# Side-chain replacements in a minibinder for integration host factor subunit beta

Our target is integration host factor subunit beta, from Betaproteobacteria: MTKSELIARLAARFPQLVAKDADYAVKMVIDAMSEALARGDRIEIRGFGSFALNYRPPRVGRNPKSGDKVLVPEKYVPHFKAGKELRERVDIAG

We start from this 93-residue minibinder: SELEEDNRKLMSMMFNFFSRLREKAIATGYDKKKYMEIVQDFALFFLILFLINEKIAKSKSPKEKRELRAFKRKLEKALAEASEAILEEIANQ

The two are predicted to dock like this:
């Protein structure tokens, strides 16, 4: 999921957010993630749990069939781990 | 502190929303993959609000605090509307 795709996903789920507001919100998360990673940590918030937005920088990859160079854009891979109390309210199996 | 109070309110809203979401998803047999996507999207949104609360508390600028609080109000309104919409969508599954 690229940065632009993350912004678009947020805006689609929360349609009252104009693109500018969704962009600002995503930048806030990315900045917080960069600070946490510099310390070797995830973003942790009491009561919420922890959140990581794993960053994959842009790179040049290869089409495995043709061998041609392709641009692989930057990607953010979200990973949410609910804290104990929230987990009971999220897990469907109970 | 203001941060502790703001976070307590946010946590209460979050627990209430996810409890309602889970209850409706179970009651309607909602698709588990779609359910987890909704959980992740709303978890991200709640995280943004927690980060804003912290940013407000750390700010030394009255102007910046005012702007962040205005932005927070926009997000809270968007959250309330989206929360009701998704709960209704799942209920009508």
């Amino acid at each position: 999921m690229t940065k632009s795709e993350l912004i678009a996903r947020l805006a689609a789920r929360f349609p009252q957010l104009v693109a500018k507001d969704a962009d600002y919100a995503v930048k806030m998360v990315i900045d917080a993630m960069s600070e946490a990673l510099a310390r070797g940590d995830r973003i942790e918030i009491r009561g919420f749990g922890s959140f990581a937005l794993n960053y994959r920088p842009p790179r040049v990859g290869r089409n495995p069939k043709s061998g041609d160079k392709v641009l692989v854009p930057e990607k953010y891979v979200p990973h949410f781990k609910a804290g104990k109390e929230l987990r009971e309210r999220v897990d469907i199996a109970g | 502190s203001e941060l502790e109070e703001d976070n307590r309110k946010l946590m209460s809203m979050m627990f209430n929303f996810f409890s309602r979401l889970r209850e409706k998803a179970i009651a309607t047999g909602y698709d588990k993959k779609k359910y987890m996507e909704i959980v992740q999207d709303f978890a991200l949104f709640f995280l943004i609000l927690f980060l804003i609360n912290e940013k407000i508390a750390k700010s030394k600028s009255p102007k910046e605090k005012r702007e962040l609080r205005a932005f927070k109000r926009k997000l809270e309104k968007a959250l309330a509307e989206a929360s009701e919409a998704i709960l209704e969508e799942i209920a009508n599954q």

Let's look at the site. Binder helix 1 lies against target G47, F48 and the stretch from E85 to I92. Helix 2 crosses a hydrophobic target surface that includes V29, I43 and F51, with R9 and R13 at its edge. Helix 3 meets target Q16, L17, D21 and Y24.

Every structure and outcome here is a computed prediction, untested by experiment. We compare each step with the parent sequence, meaning the best design so far, and carry replacements forward only when they improve on it.

## 1. I48K and K55Y

Binder I48 rests against target L10, A25 and V29, while binder K55 grazes target Y24 and M28. Replacing them is predicted to be deleterious. The new lysine keeps the isoleucine's neighbors, and the tyrosine meets target M28. Putting a charge among hydrophobic side chains is the likely cost.

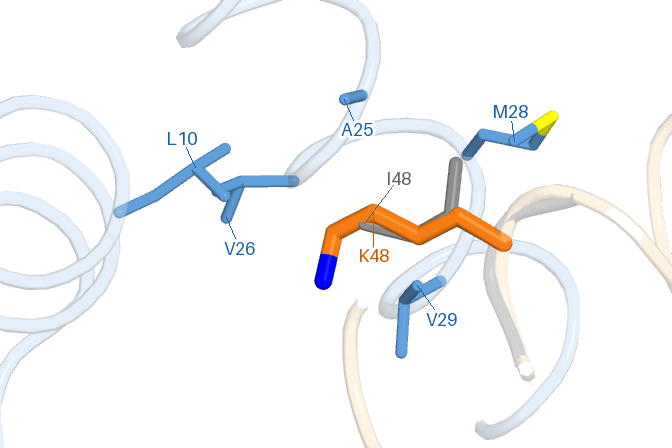
I48K beside target L10, A25 and V29, with the old side chain gray, the new one orange and target residues blue. Throughout, dashed lines are the polar contacts of just the one model drawn; the text counts only contacts that most of the models share.

## 2. S19T and I52V

Binder S19 hydrogen-bonds to target R89, and binder I52 touches target M28. Predicted binding is improved, so both replacements enter the parent sequence. Threonine only brushes the arginine, and valine keeps the methionine contact. These contacts don't explain the gain.

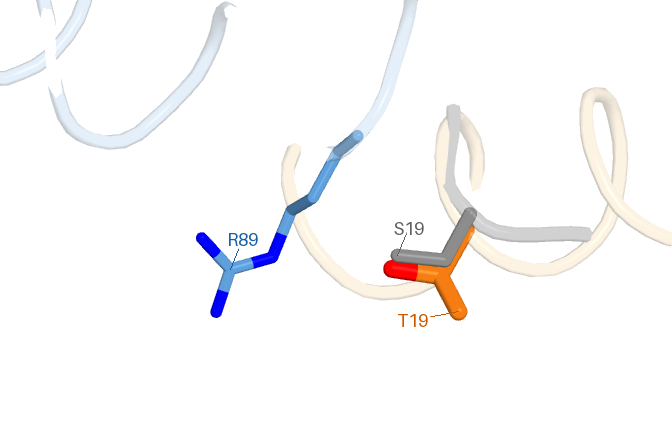
S19T beside target R89.

## 3. F45I and A78Q

Binder F45 covers target F14 and L17, and binder A78 also touches that leucine. This pair comes out behind in the prediction. Glutamine hydrogen-bonds to the target backbone at Q16 and L17, but isoleucine misses the leucine, and binder E81 loses target Q16. Those losses may outweigh the new bonds.

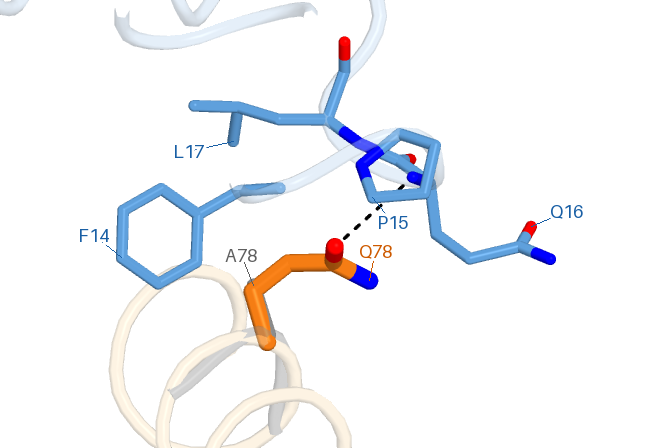
A78Q near target Q16 and L17.

## 4. T19S and E81K

Binder T19 skims target R89, while binder E81 hydrogen-bonds to target Q16. The step is predicted to be neutral, and the parent sequence stays. Serine regains its bond to the arginine, while lysine touches the glutamine without bonding. Perhaps the effects cancel, or both are small.

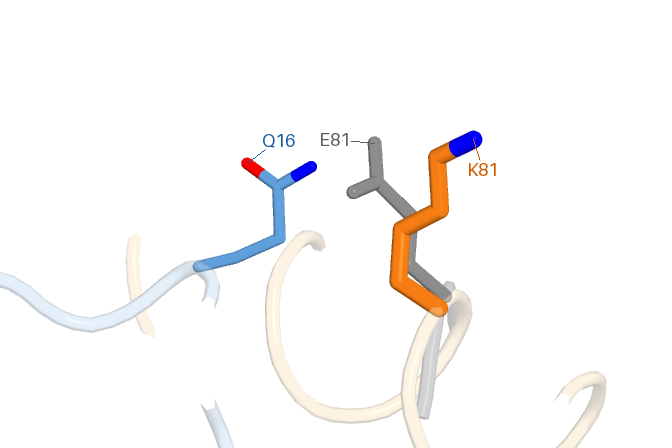
E81K beside target Q16.

## 5. F15I and L75K

Binder F15 lies against target E85, L86 and R89, and binder L75 against target L17. The result is computed to be strongly unfavorable. The binder cannot be placed reliably, so we have no new contacts to read. Losing hydrophobic support on two helices at once could be responsible.

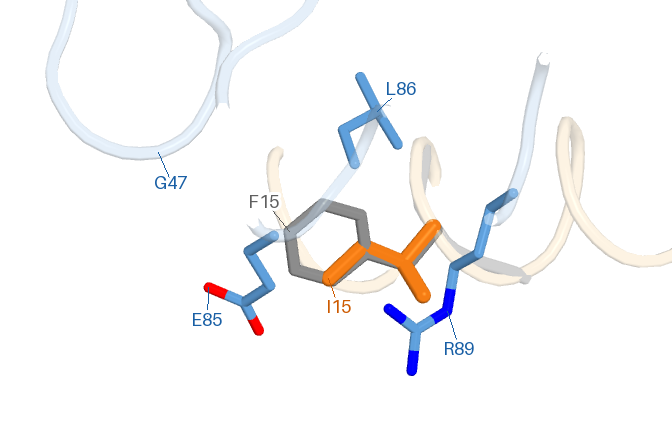
F15I with target E85, L86 and R89.

## 6. M11S and I48V

Binder M11 touches target G47, and binder I48 meets target L10, A25 and V29. Predicted binding is essentially unchanged, so neither replacement is kept. Serine grazes target R46, and valine retains only target A25. Position 48 seems to tolerate shrinking better than it tolerates charge.

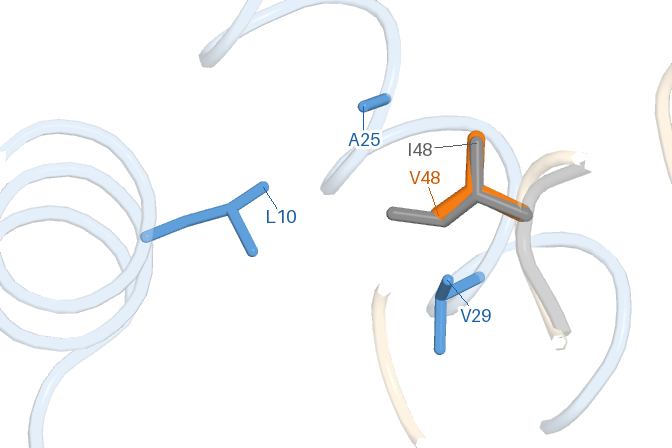
I48V among target L10, A25 and V29.

## 7. D41Y and K74R

Both old residues form salt bridges: binder D41 with target R9 and R13, and binder K74 with target D21. The variant comes out ahead in the prediction and becomes the parent sequence. Tyrosine lies against both target arginines, binder R74 maintains its bridge, and binder E37 now pairs with target R13. That pairing may compensate for the missing aspartate, though we can't credit either replacement alone.

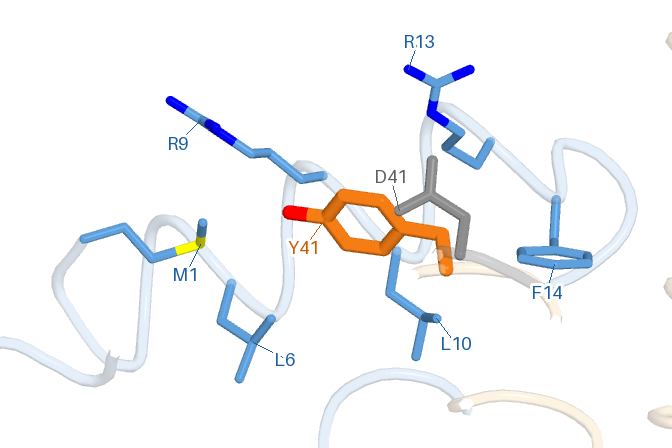
D41Y near target R9 and R13.

## 8. F15Y and Q40E

Binder F15 now contacts target L86 and R89, and binder Q40 contacts target F51 and P78. This variant is predicted to bind worse. Tyrosine adds hydrogen bonds to target E85 and the G47 backbone, while glutamate hardly reaches its neighbors. The new bonds may not repay the cost of stripping water from a hydroxyl and a carboxylate.

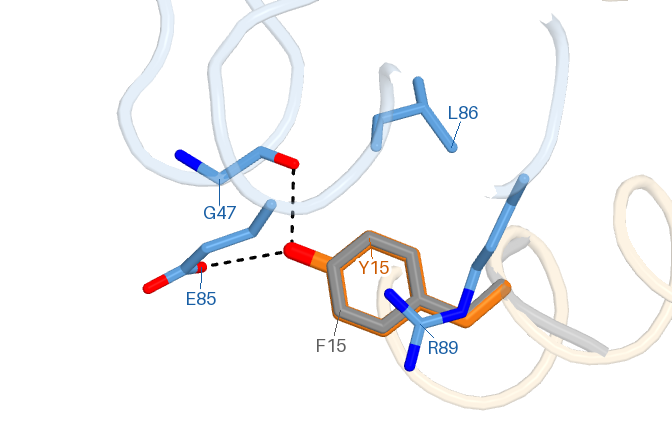
F15Y amid target G47, E85, L86 and R89.

## 9. F18K and L51Q

Binder F18 sits against target L86, R89 and V90, and binder L51 against target M28, V29 and A32. Predicted binding is reduced. Lysine bonds to target E85 and the G47 backbone but leaves V90, and glutamine loses target V29. Polar groups appear to be poor substitutes for this hydrophobic packing.

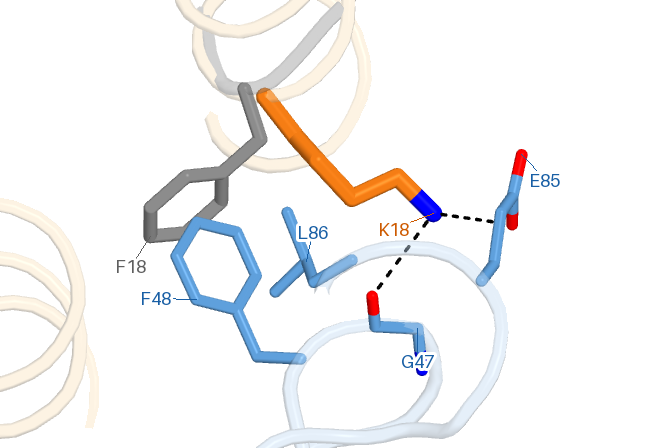
F18K near target G47, F48, E85 and L86, with the old binder overlaid on the new pose.

## 10. F18Y and R74A

Again we replace binder F18, which touches target L86, R89 and V90, this time along with binder R74, the partner of target D21. The pair is predicted to be strongly deleterious. Tyrosine keeps target L86 and V90, while alanine cannot form the salt bridge. The lost bridge is a plausible cause, although the added hydroxyl may also matter.

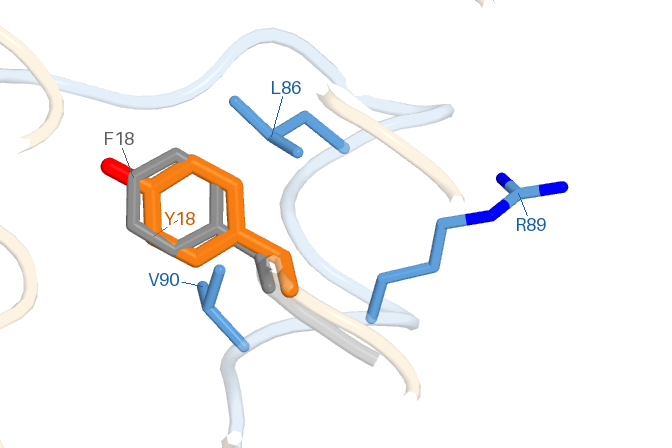
F18Y against target L86, R89 and V90.

## 11. M14A and Y41D

Binder M14 touches target F48 and L86, and binder Y41 leans on target R9 and R13. The change is computed to be favorable, and we carry both replacements forward. Aspartate restores its salt bridges. Alanine still touches target F48, now joined by binder M11 and F18. Charge pairing, room for closer packing, or both could account for the gain.

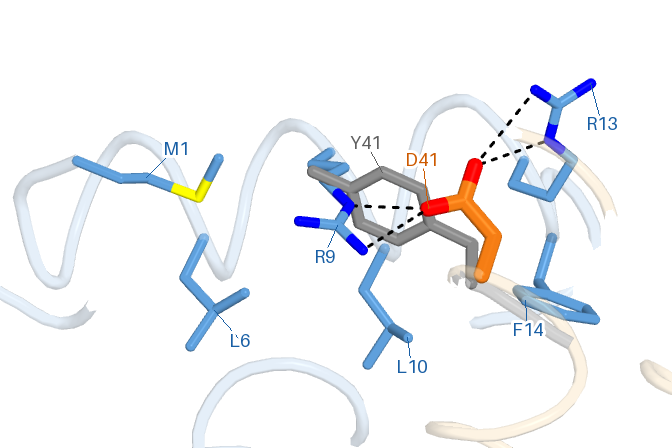
Y41D near target R9 and R13.

## 12. R22I and V52Y

Binder R22 hydrogen-bonds to the target backbone at E88 and D91, and binder V52 touches target M28. This variant falls far behind in the prediction. Isoleucine lies along target R89 through I92 without those bonds, and tyrosine reaches target Y24 as well as M28. Extra contact apparently cannot replace the bonds, or the ring may be too bulky.

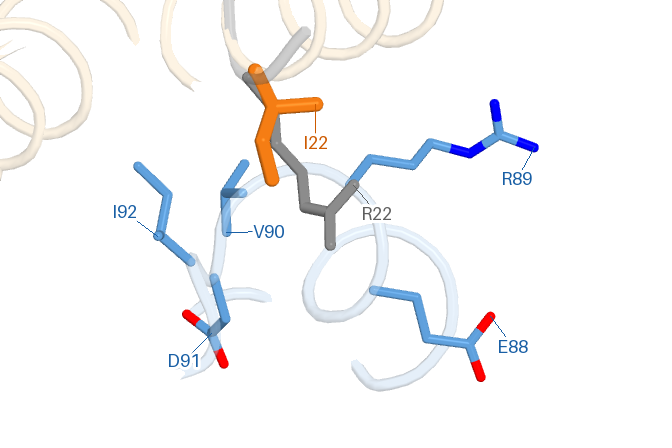
R22I beside target E88 through I92.

## 13. R22Q and L51N

Besides making its backbone bonds, binder R22 rests on target R89 and V90. Binder L51 spans target M28, V29 and A32. Predicted binding is sharply reduced. Glutamine keeps the bonds but loses target V90, and asparagine retains only target M28. Lost hydrophobic contact is a likely explanation, and binder Q40 also loses its hold on target F80.

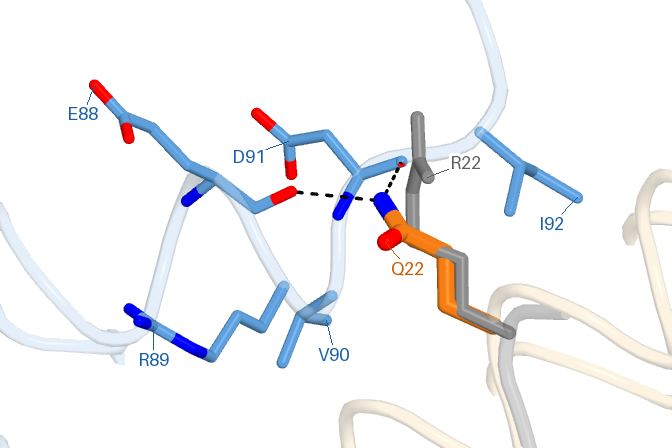
R22Q beside target E88 through I92.

## 14. R22G and L44A

Here we trim binder R22, bonded to target E88 and D91, and binder L44, which touches target V29. The outcome is computed to be unfavorable. Both small residues make only glancing contact, so lost bonds and packing probably contribute. The contacts don't tell us why this costs less than the previous two steps.

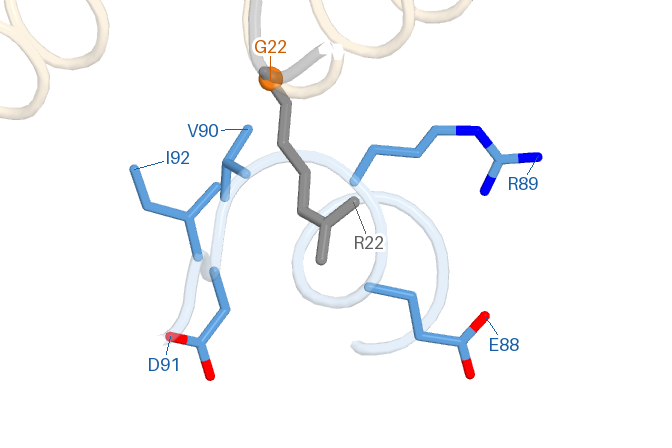
R22G beside target E88 through I92.

## 15. Q40L and K77S

Binder Q40 hydrogen-bonds to the backbone of target F80, while binder K77 just brushes target Q16. The variant is predicted to bind worse. Leucine touches target P78 instead, and serine bonds to target Q16. The lost backbone bond may be worth more than the new one.

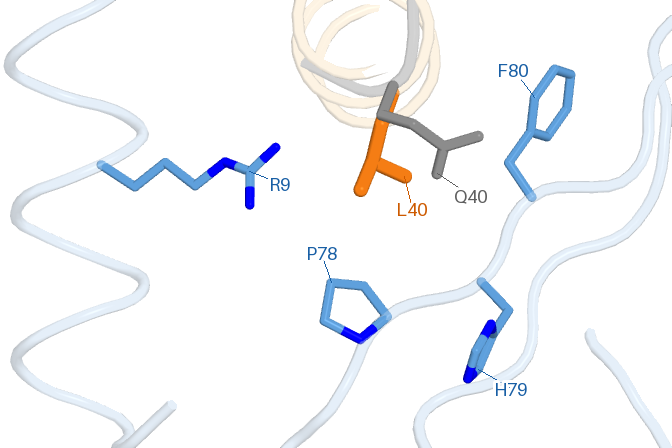
Q40L near target P78, H79 and F80.

## 16. Y35T and E81R

Binder Y35 lies on target V90 and I92 and bonds to the valine's backbone. Binder E81 bonds to target Q16. Replacing both is predicted to be deleterious. Threonine reaches only target I92, and arginine touches target Q16 without bonding. Since step 4 lost that same glutamine bond with no net cost, the tyrosine looks like the greater loss.

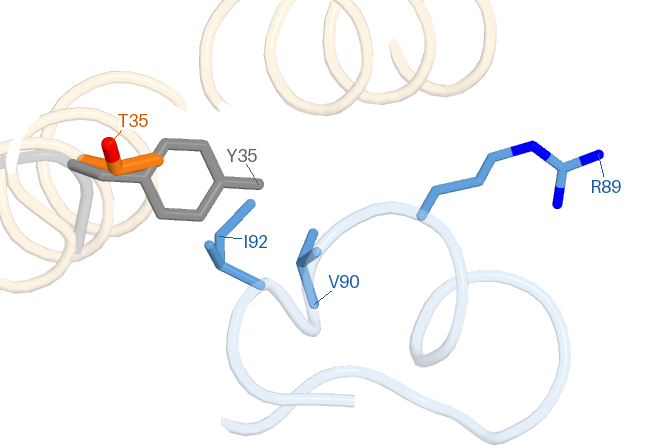
Y35T near target V90 and I92.

## 17. D41N and L51E

Binder D41 pairs with target R9 and R13, and binder L51 covers target M28, V29 and A32. This combination comes out behind in the prediction. Asparagine forms no salt bridges, and glutamate loses target V29. Step 7 improved without the aspartate, so suspicion falls more on the charge placed against a hydrophobic patch.

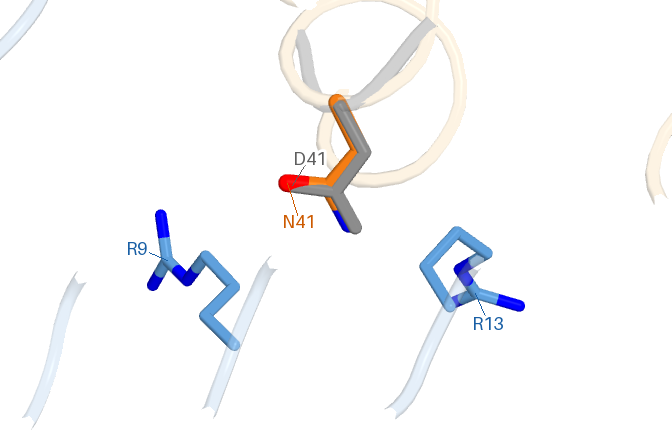
D41N beside target R9 and R13.

## 18. A14F and F45L

Binder A14 touches target F48, and binder F45 touches target F14. Predicted binding is greatly reduced. Both contacts persist, and the new phenylalanine adds target L86, but binder F18 loses target F48 and binder L47 loses target I45. The larger ring may disturb nearby packing, while leucine may be a weaker partner for the target's aromatic ring.

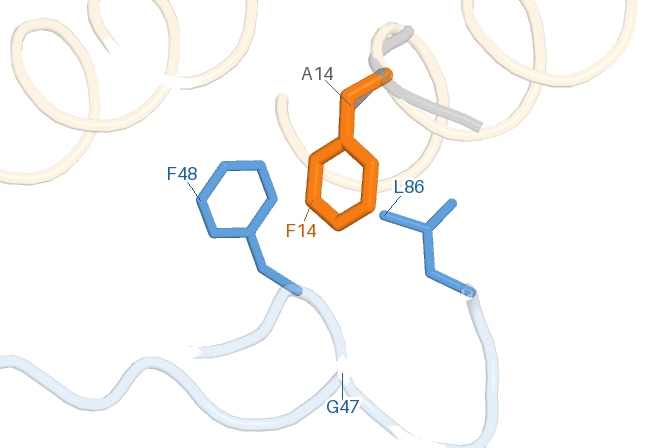
A14F near target G47, F48 and L86.

## What this target wants from a binder

The best design comes from step 11 and differs from the start by M14A, S19T, I52V and K74R: SELEEDNRKLMSMAFNFFTRLREKAIATGYDKKKYMEIVQDFALFFLILFLVNEKIAKSKSPKEKRELRAFKRRLEKALAEASEAILEEIANQ

It is predicted to bind far better than the starting design, and its interface is modelled with confidence.

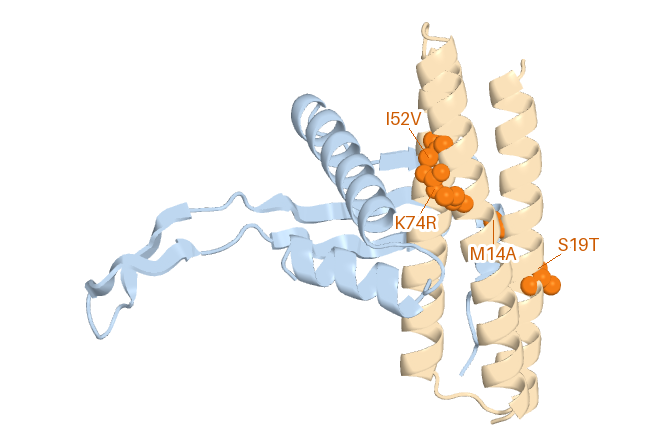
The final complex, with the target pale blue, the binder pale orange and side chains that differ from the start as orange spheres.

Because the replacements came in pairs, our lessons about single positions are inferences. The predictions favor a hydrophobic center on the binder: phenylalanines at 15 and 18 against target L86, another at 45 against target F14, and aliphatic residues at 48, 51 and 52 along target A25 to A32. They also favor a small residue at binder position 14, beside target F48.

Around that center, they favor specific polar partners. Binder R22, Y35 and Q40 bond to the target backbone, an aspartate at binder position 41 faces target R9 and R13, and an arginine at binder position 74 faces target D21.

In the binder, the predictions argue against charged or polar residues at 18, 48 and 51, bulky rings at 14 and 52, and trading away the aromatic contacts or backbone bonds, even when a replacement makes new contacts of its own.